A serine at the start of a helix marks this binding site, with an aspartate just before it and a stretch of glycines and hydrophobic side chains beyond. It belongs to our target, a bacterial anti-sigma factor antagonist.

Target sequence: MLEINIKGNSDFSMCRPSGEIDAYTVDEFRDALSSLATVSKLLIDLSDVPFMDSAGLGALIGSIRKAGENNGQIVVSCERESLLGLLKTTGFDQIVTVTESVNDALDVLGESQDR

The binder is a 77-residue minibinder that faces the site with two helices.

Starting sequence: MSREELRRELRRLERKQEALKEFREDFEEDIEDLKKENGNISPSRLERFPRNFSPHIKEEERNVERLKEQVEEELEN

Structure prediction before any mutation:
Amino acid sequence: MLEINIKGNSDFSMCRPSGEIDAYTVDEFRDALSSLATVSKLLIDLSDVPFMDSAGLGALIGSIRKAGENNGQIVVSCERESLLGLLKTTGFDQIVTVTESVNDALDVLGESQDR
Amino acid sequence: MSREELRRELRRLERKQEALKEFREDFEEDIEDLKKENGNISPSRLERFPRNFSPHIKEEERNVERLKEQVEEELEN
Repeated sequence: MLEINIKGNSDFSMCRPSGEIDAYTVDEFRDALSSLATVSKLLIDLSDVPFMDSAGLGALIGSIRKAGENNGQIVVSCERESLLGLLKTTGFDQIVTVTESVNDALDVLGESQDR
Repeated sequence: MSREELRRELRRLERKQEALKEFREDFEEDIEDLKKENGNISPSRLERFPRNFSPHIKEEERNVERLKEQVEEELEN
């Protein structure tokens, strides 16, 4: 089961999925990201995602592409070493900013967490 | 493992294979679009990313195909 928490507005939104993102759950993740395609600043927080396969990574690529089309800014935060390693090994940090904490992602976006 | 369990597993693997095919089709289009509309990604990064990522996709596809063949062989018995 994948649950997705979204909060924010058209200027800044956070998307926090919880659960595994794979071929069986990715439609829910993709739909959530599509609903955020025109947000000026998007933070995708992967802190509660223990595993992501290529289908999940594909959804991220789609979100990065749409952000570029809309001149939006997107940052991915990932605290889990295994998933962070996957993102680095596949080269995701070459096409999107990946941070090791949500606070670092907020700093990159200029959106201090309730401060 | 029962034949019903094997058939269920085969359907799972077929769904995953279809998802990977859809991912691959989207991936190629997304990369082409990034090259045309890239405001924040350097050309060298757009050249390197597909090269780094493609082997990962191919390995995942090979793994799914390998697992399907194993289940199909079990069903032949």

All structures and effects here are computed, by comparing modelled interfaces, and none is measured. Every mutation is in the binder, and each mutant is compared with the parent sequence, the best design up to that point.

## Mutant 1: K16V/R45Y/H56I

Lys16, on the first helix, touches the target's Ala23, while Arg45 and His56, on the second, touch its Gln94 and Thr90. True or false: K16V/R45Y/H56I is predicted to favor binding.

Result: False; it is predicted to disfavor binding. No reliable binding arrangement emerges. Three polar side chains become more hydrophobic together, so we cannot blame any one.

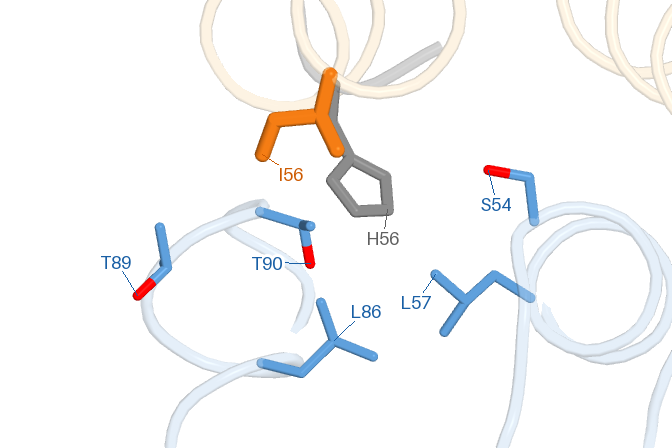
H56I, laid onto the parent's pose near target Leu86, Thr89 and Thr90, with the old side chain gray, the new one orange and target residues blue. In every panel, a dashed line is a polar contact in that particular model; the text follows the consensus of the predictions, so the two can differ.

## Mutant 2: A19Q

Ala19, on the first helix, rests against the target's Ala23. Would you expect the binder to attach better after A19Q?

Result: No, the prediction is about as before. Glutamine keeps that contact and also reaches the target's Ala55. There seems to be room for a longer side chain, but little reward.

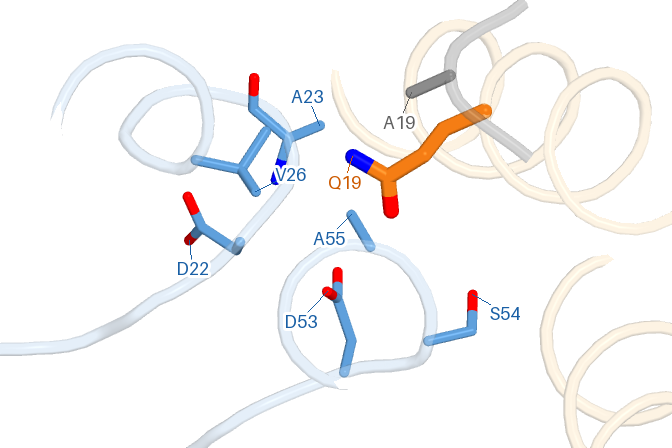
A19Q near target Ala23, Ser54 and Ala55.

## Mutant 3: K16V

Now the lysine beside the target's Ala23 changes alone. Where does K16V belong: predicted stronger binder, weaker binder, or no change?

Result: Weaker binder, with no dependable pose in the model. Short, branched valine probably lacks lysine's reach, and it gives up a positive charge near the target's Asp53.

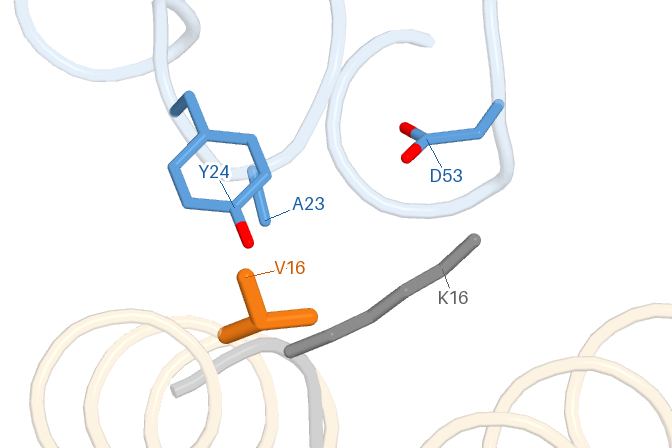
K16V near target Ala23, Tyr24 and Asp53.

## Mutant 4: F49L

Phe49, on the second helix, sits among the target's Ile61, Thr90, Gly91, Phe92 and Ile95. True or false: F49L weakens predicted binding.

Result: True. The model cannot place the binder with confidence. Leucine is hydrophobic too, but its short, forked shape may cover this patch less well than a ring.

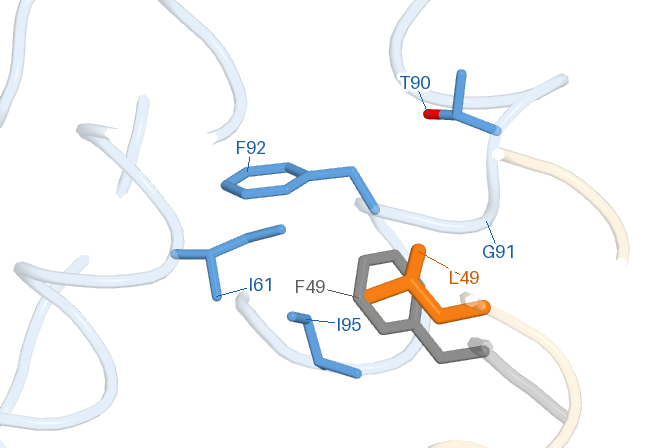
F49L among target Ile61, Thr90, Phe92 and Ile95.

## Mutant 5: F23W

Phe23, on the first helix, lies over the target's Ser54 and Gly58. True or false: F23W should favor binding in the model.

Result: False; it disfavors predicted binding, and the pose becomes uncertain. Glycine leaves a shallow space on a helix, which may fit a single ring better than tryptophan's fused pair.

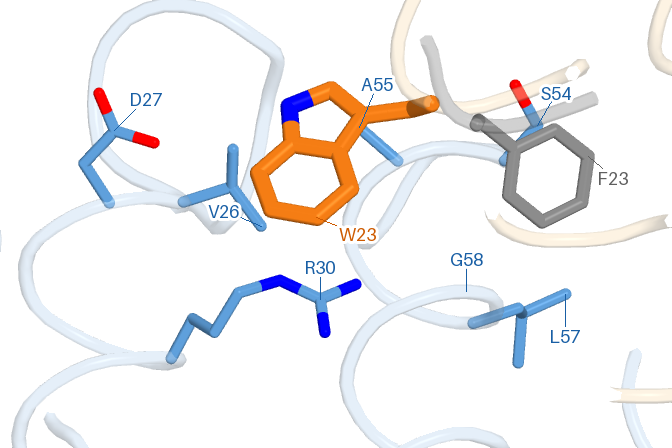
F23W near target Ser54, Ala55 and Gly58.

## Mutant 6: F49M

We return to Phe49 and the patch around the target's Ile61, Phe92 and Ile95. Can you say whether F49M is predicted to attach better?

Result: No, about as before. Methionine retains only the Ile95 contact, and the binder's Phe53 loses the target's Phe92. However, binder Asn52 now touches target Thr90, and binder His56 hydrogen-bonds to target Thr89. Flexible methionine may permit a compensating adjustment that leucine does not.

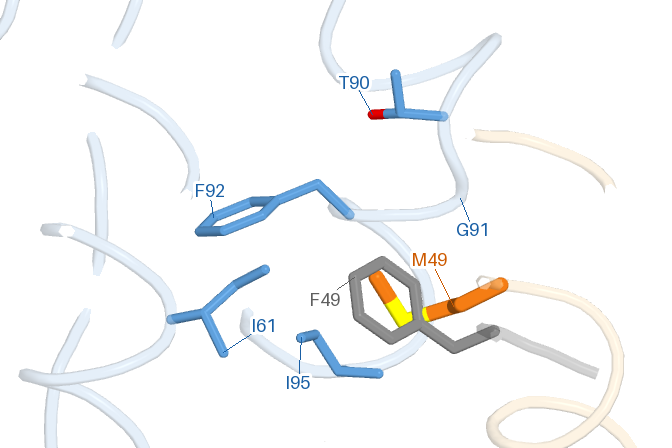
F49M among target Ile61, Thr90, Phe92 and Ile95.

## Mutant 7: I57V

Ile57, on the binder's second helix, only grazes the target's Ser54. Is I57V a predicted stronger binder, a weaker one, or no change?

Result: Stronger binder, so this becomes the parent sequence. Valine, one carbon smaller, makes the same faint contact, which leaves the gain unexplained.

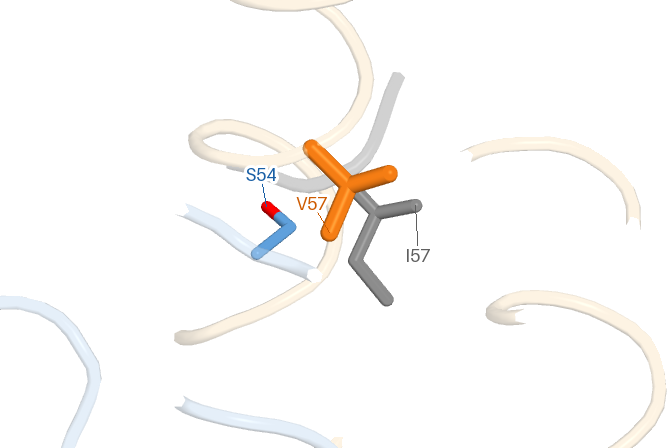
I57V beside target Ser54.

## Mutant 8: F27V

Phe27, on the first helix, leans on the target's Ile61. True or false: F27V makes a weaker binder in the model.

Result: True, and much weaker. No trustworthy pose remains. Valine is probably too short to reach the isoleucine, leaving a gap in the hydrophobic middle of the interface.

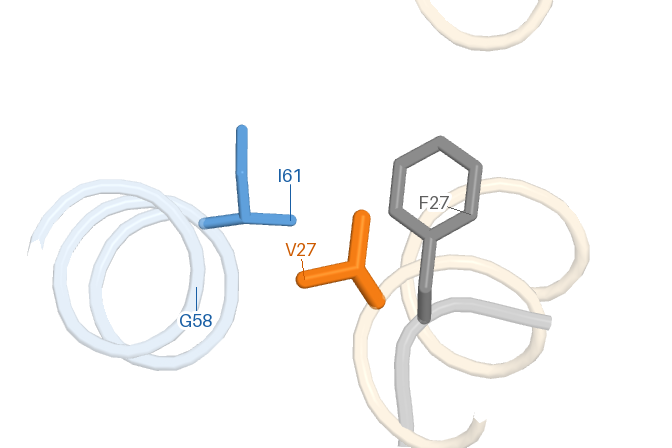
F27V near target Gly58 and Ile61.

## Mutant 9: H56L

The binder's His56 contacts the target's Thr90. True or false: H56L is expected to favor binding.

Result: False; it strongly disfavors predicted binding, and the model finds no convincing arrangement. Histidine's flat, polar ring may suit the neighboring target threonines better than a branched hydrocarbon, which cannot hydrogen-bond.

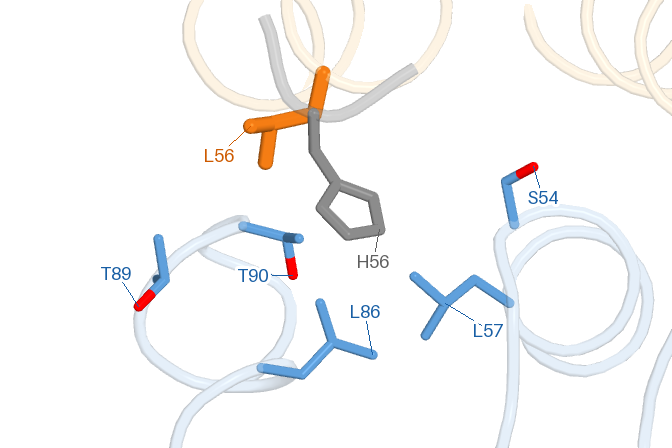
H56L near target Leu86, Thr89 and Thr90.

## Mutant 10: F53Y

Phe53, on the binder's second helix, nestles against the target's Leu57, Thr90 and Phe92. Does the modelled binder attach better after F53Y?

Result: No, it attaches far less well, with no secure pose. An added hydroxyl can be costly among hydrophobic neighbors unless it finds a partner, and it may lack one in this parent sequence.

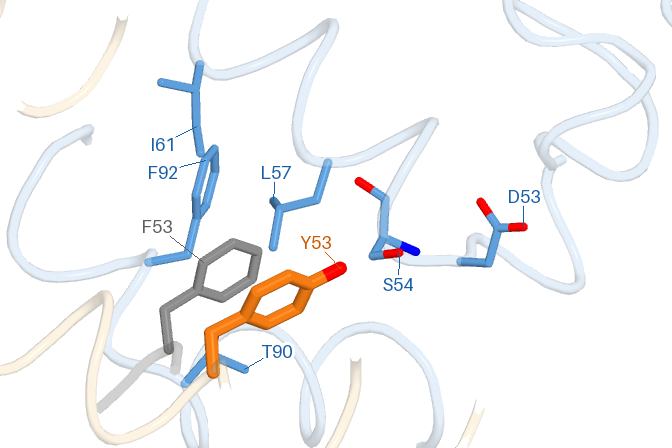
F53Y near target Ser54, Leu57, Thr90 and Phe92.

## Mutant 11: R12E/R45M/F53E

Arg12, on the first helix, touches the target's Tyr24, Arg45 its Gln94, and Phe53 its Leu57, Thr90 and Phe92. How would you sort R12E/R45M/F53E: stronger, weaker, or unchanged predicted binding?

Result: Much weaker, and the binder's placement is unresolved. Putting glutamate's charge against the target's Leu57 and Phe92 is a plausible cause, but the three mutations cannot be separated.

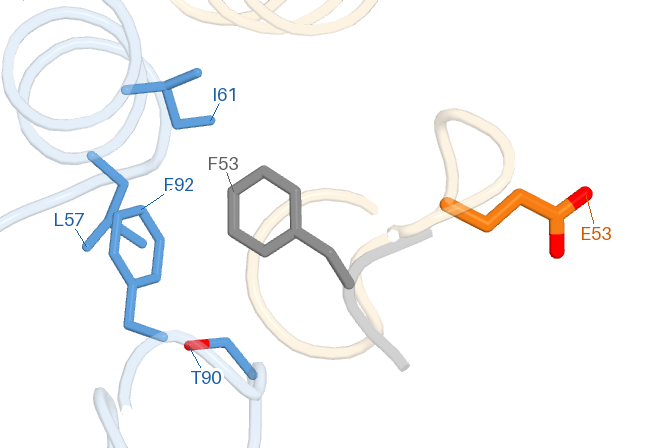
F53E, laid onto the parent's pose near target Leu57, Ile61, Thr90 and Phe92.

## Mutant 12: R15W

Arg15, on the first helix, lies against the target's Tyr24. True or false: R15W lowers predicted affinity.

Result: True. Tryptophan keeps Tyr24 and adds the target's Ala23, so lost contacts do not explain the decline. Perhaps a flexible, charged side chain suits this target loop better than a bulky ring.

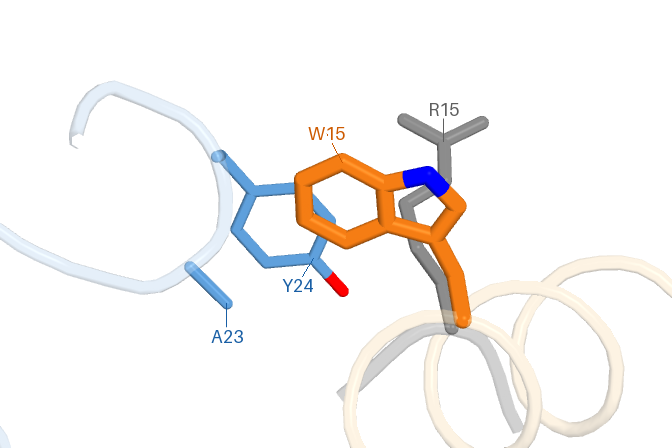
R15W beside target Ala23 and Tyr24.

## Mutant 13: L34M/E37R/E69N

On the first helix, Leu34 touches the target's Ile64 and Arg65, and Glu37 sits against the like-charged target Glu69. The binder's own Glu69, on the second helix, makes no lasting target contact. True or false: L34M/E37R/E69N favors predicted binding.

Result: True, and all three mutations enter the parent sequence. Met34 keeps only Arg65, and Asn69 stays clear of the target. Arg37 forms a salt bridge with target Glu69, although it also lies near the positive Arg65. Turning repulsion into attraction is an appealing explanation, but no mutant isolates it.

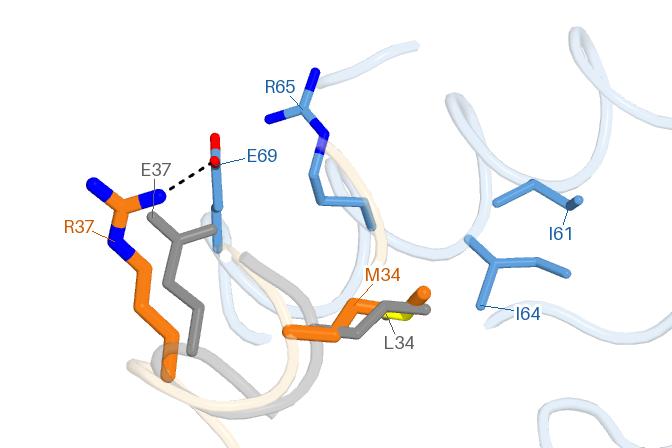
L34M and E37R near target Ile64, Arg65 and Glu69.

## Mutant 14: D30Y

Asp30, on the first helix, touches the target's Ile61 and forms a salt bridge with its Arg65. Would you predict better attachment after D30Y?

Result: No, the modelled binder attaches less well. Tyrosine touches both residues but cannot make the salt bridge, which is the likely cost. Other contacts shift too: binder Phe23 trades target Ser54 for Ile61, binder Ala19 loses target Ala23, and binder Asn38 reaches target Gly68.

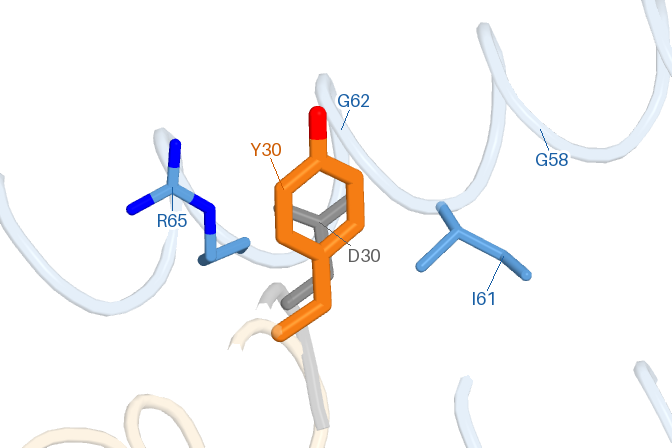
D30Y near target Ile61, Gly62 and Arg65.

## Mutant 15: D33N

One turn along, Asp33 also pairs with the target's Arg65, while lying near its negative Glu69. Which bin takes D33N: predicted stronger binder, weaker binder, or no change?

Result: Essentially no change. Neutral asparagine still touches Arg65, but both the salt bridge and the repulsion disappear, and these losses may roughly cancel.

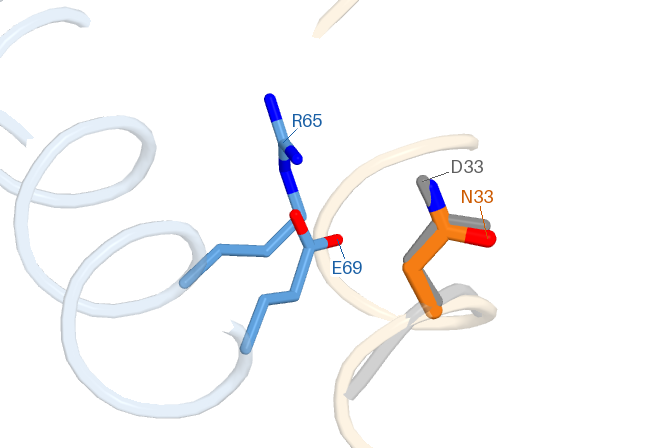
D33N near target Arg65 and Glu69.

## Mutant 16: M34E

The binder's Met34 rests along the target's Arg65. True or false: M34E is predicted to weaken binding.

Result: True, by a large margin, and no credible pose emerges. Despite the nearby positive charge, this position probably needs a nonpolar side chain, such as leucine or methionine, against the arginine's hydrocarbon stem.

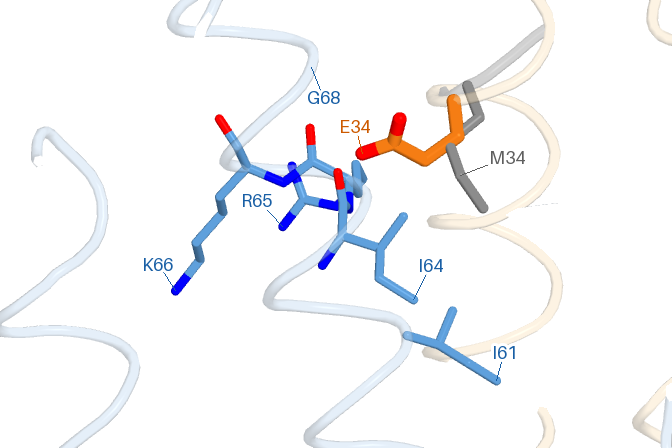
M34E, laid onto the parent's pose near target Ile61, Ile64 and Arg65.

## Mutant 17: F53Y

In the current parent sequence, Phe53 touches the target's Leu57, Ile61, Thr90 and Phe92. True or false: F53Y favors predicted binding here.

Result: True, and it is carried forward. Tyrosine keeps Leu57 and Thr90, gives up Ile61 and Phe92, and now touches and hydrogen-bonds to the target's Ser54. Binder Lys16 also gains a salt bridge with target Asp53.

The same mutation fared far worse in mutant 10, and only L34M/E37R/E69N separates the two parents. Those mutations may seat the binder so that the hydroxyl finds its partner, though the contacts do not show how.

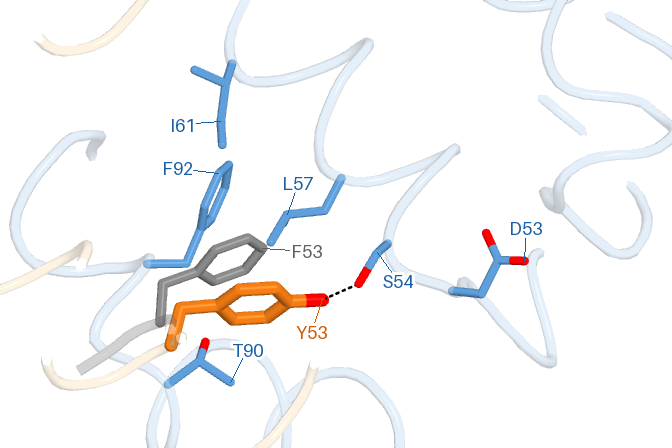
F53Y near target Asp53, Ser54, Leu57 and Thr90.

## Mutant 18: R15F/A19Q/H56L

The binder's Arg15, Ala19 and His56 touch the target's Tyr24, Ala23 and Thr90, respectively. Is the binder expected to attach better after R15F/A19Q/H56L?

Result: No, far less well, and its position becomes uncertain. In earlier parents, H56L alone was very costly and A19Q was neutral. That makes leucine the leading suspect, though R15F may contribute.

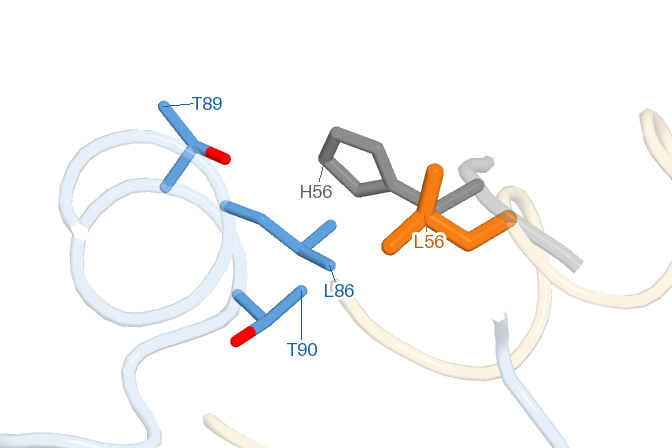
H56L near target Leu86, Thr89 and Thr90.

## Mutant 19: R45A

The binder's Arg45 lies against the target's Gln94 and makes hydrogen bonds to it, including to its backbone. Does R45A give a predicted stronger binder, a weaker one, or no change?

Result: Stronger binder, and the mutation is kept. Alanine still touches Gln94 but loses the hydrogen bonds, so the contacts alone do not explain the gain. Holding a long arginine in place may cost more than those bonds repay, and alanine suits a helix well.

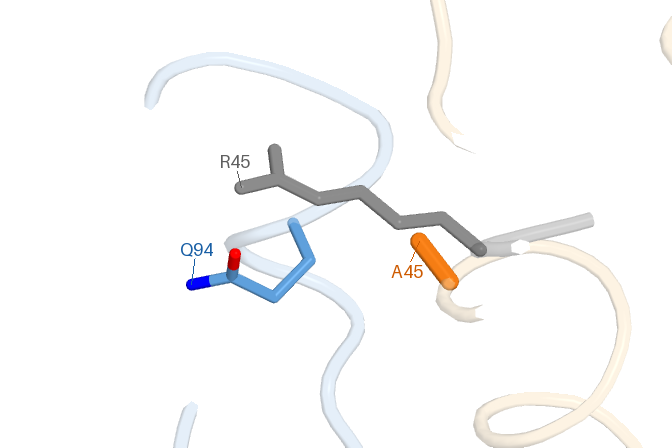
R45A beside target Gln94.

## What this target wants

The best design is mutant 19, which differs from the start by L34M/E37R/R45A/F53Y/I57V/E69N. Its modelled interface is confident, and its predicted binding is far better than the starting design's.

Final sequence: MSREELRRELRRLERKQEALKEFREDFEEDIEDMKKRNGNISPSALERFPRNYSPHVKEEERNVERLKNQVEEELEN

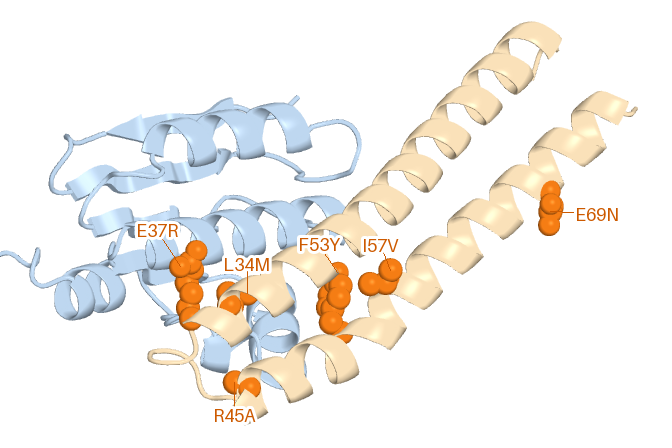
The final complex, with the target pale blue, the binder pale orange and side chains that differ from the start as orange spheres.

The predictions favor an aromatic center: binder Phe23 over target Ser54 and Gly58, Phe27 on target Ile61, and Phe49 in the patch around target Phe92 and Ile95. Methionine is tolerated at 49. Binder position 53 takes a ring, with tyrosine preferred only in the later parent, where it hydrogen-bonds to target Ser54. Binder Glu60 bonds to that serine too, but is never varied.

Around the target's Arg65 and Glu69, the predictions favor aspartate at binder position 30, a nonpolar side chain at 34 and, on evidence from a combined mutant, arginine at 37. The charge at 33 appears dispensable. Elsewhere on the binder, they favor keeping Arg15 and Lys16 by the target's Ala23 and Tyr24, keeping His56 near its Leu86 and Thr90, and using the smaller Ala45 and Val57.

They argue against tryptophan at binder positions 15 and 23, valine at 16 and 27, tyrosine at 30, glutamate at 34, and leucine at 49 and 56. Extra contacts alone do not ensure better predicted binding, and a mutation's effect can reverse when the parent sequence changes.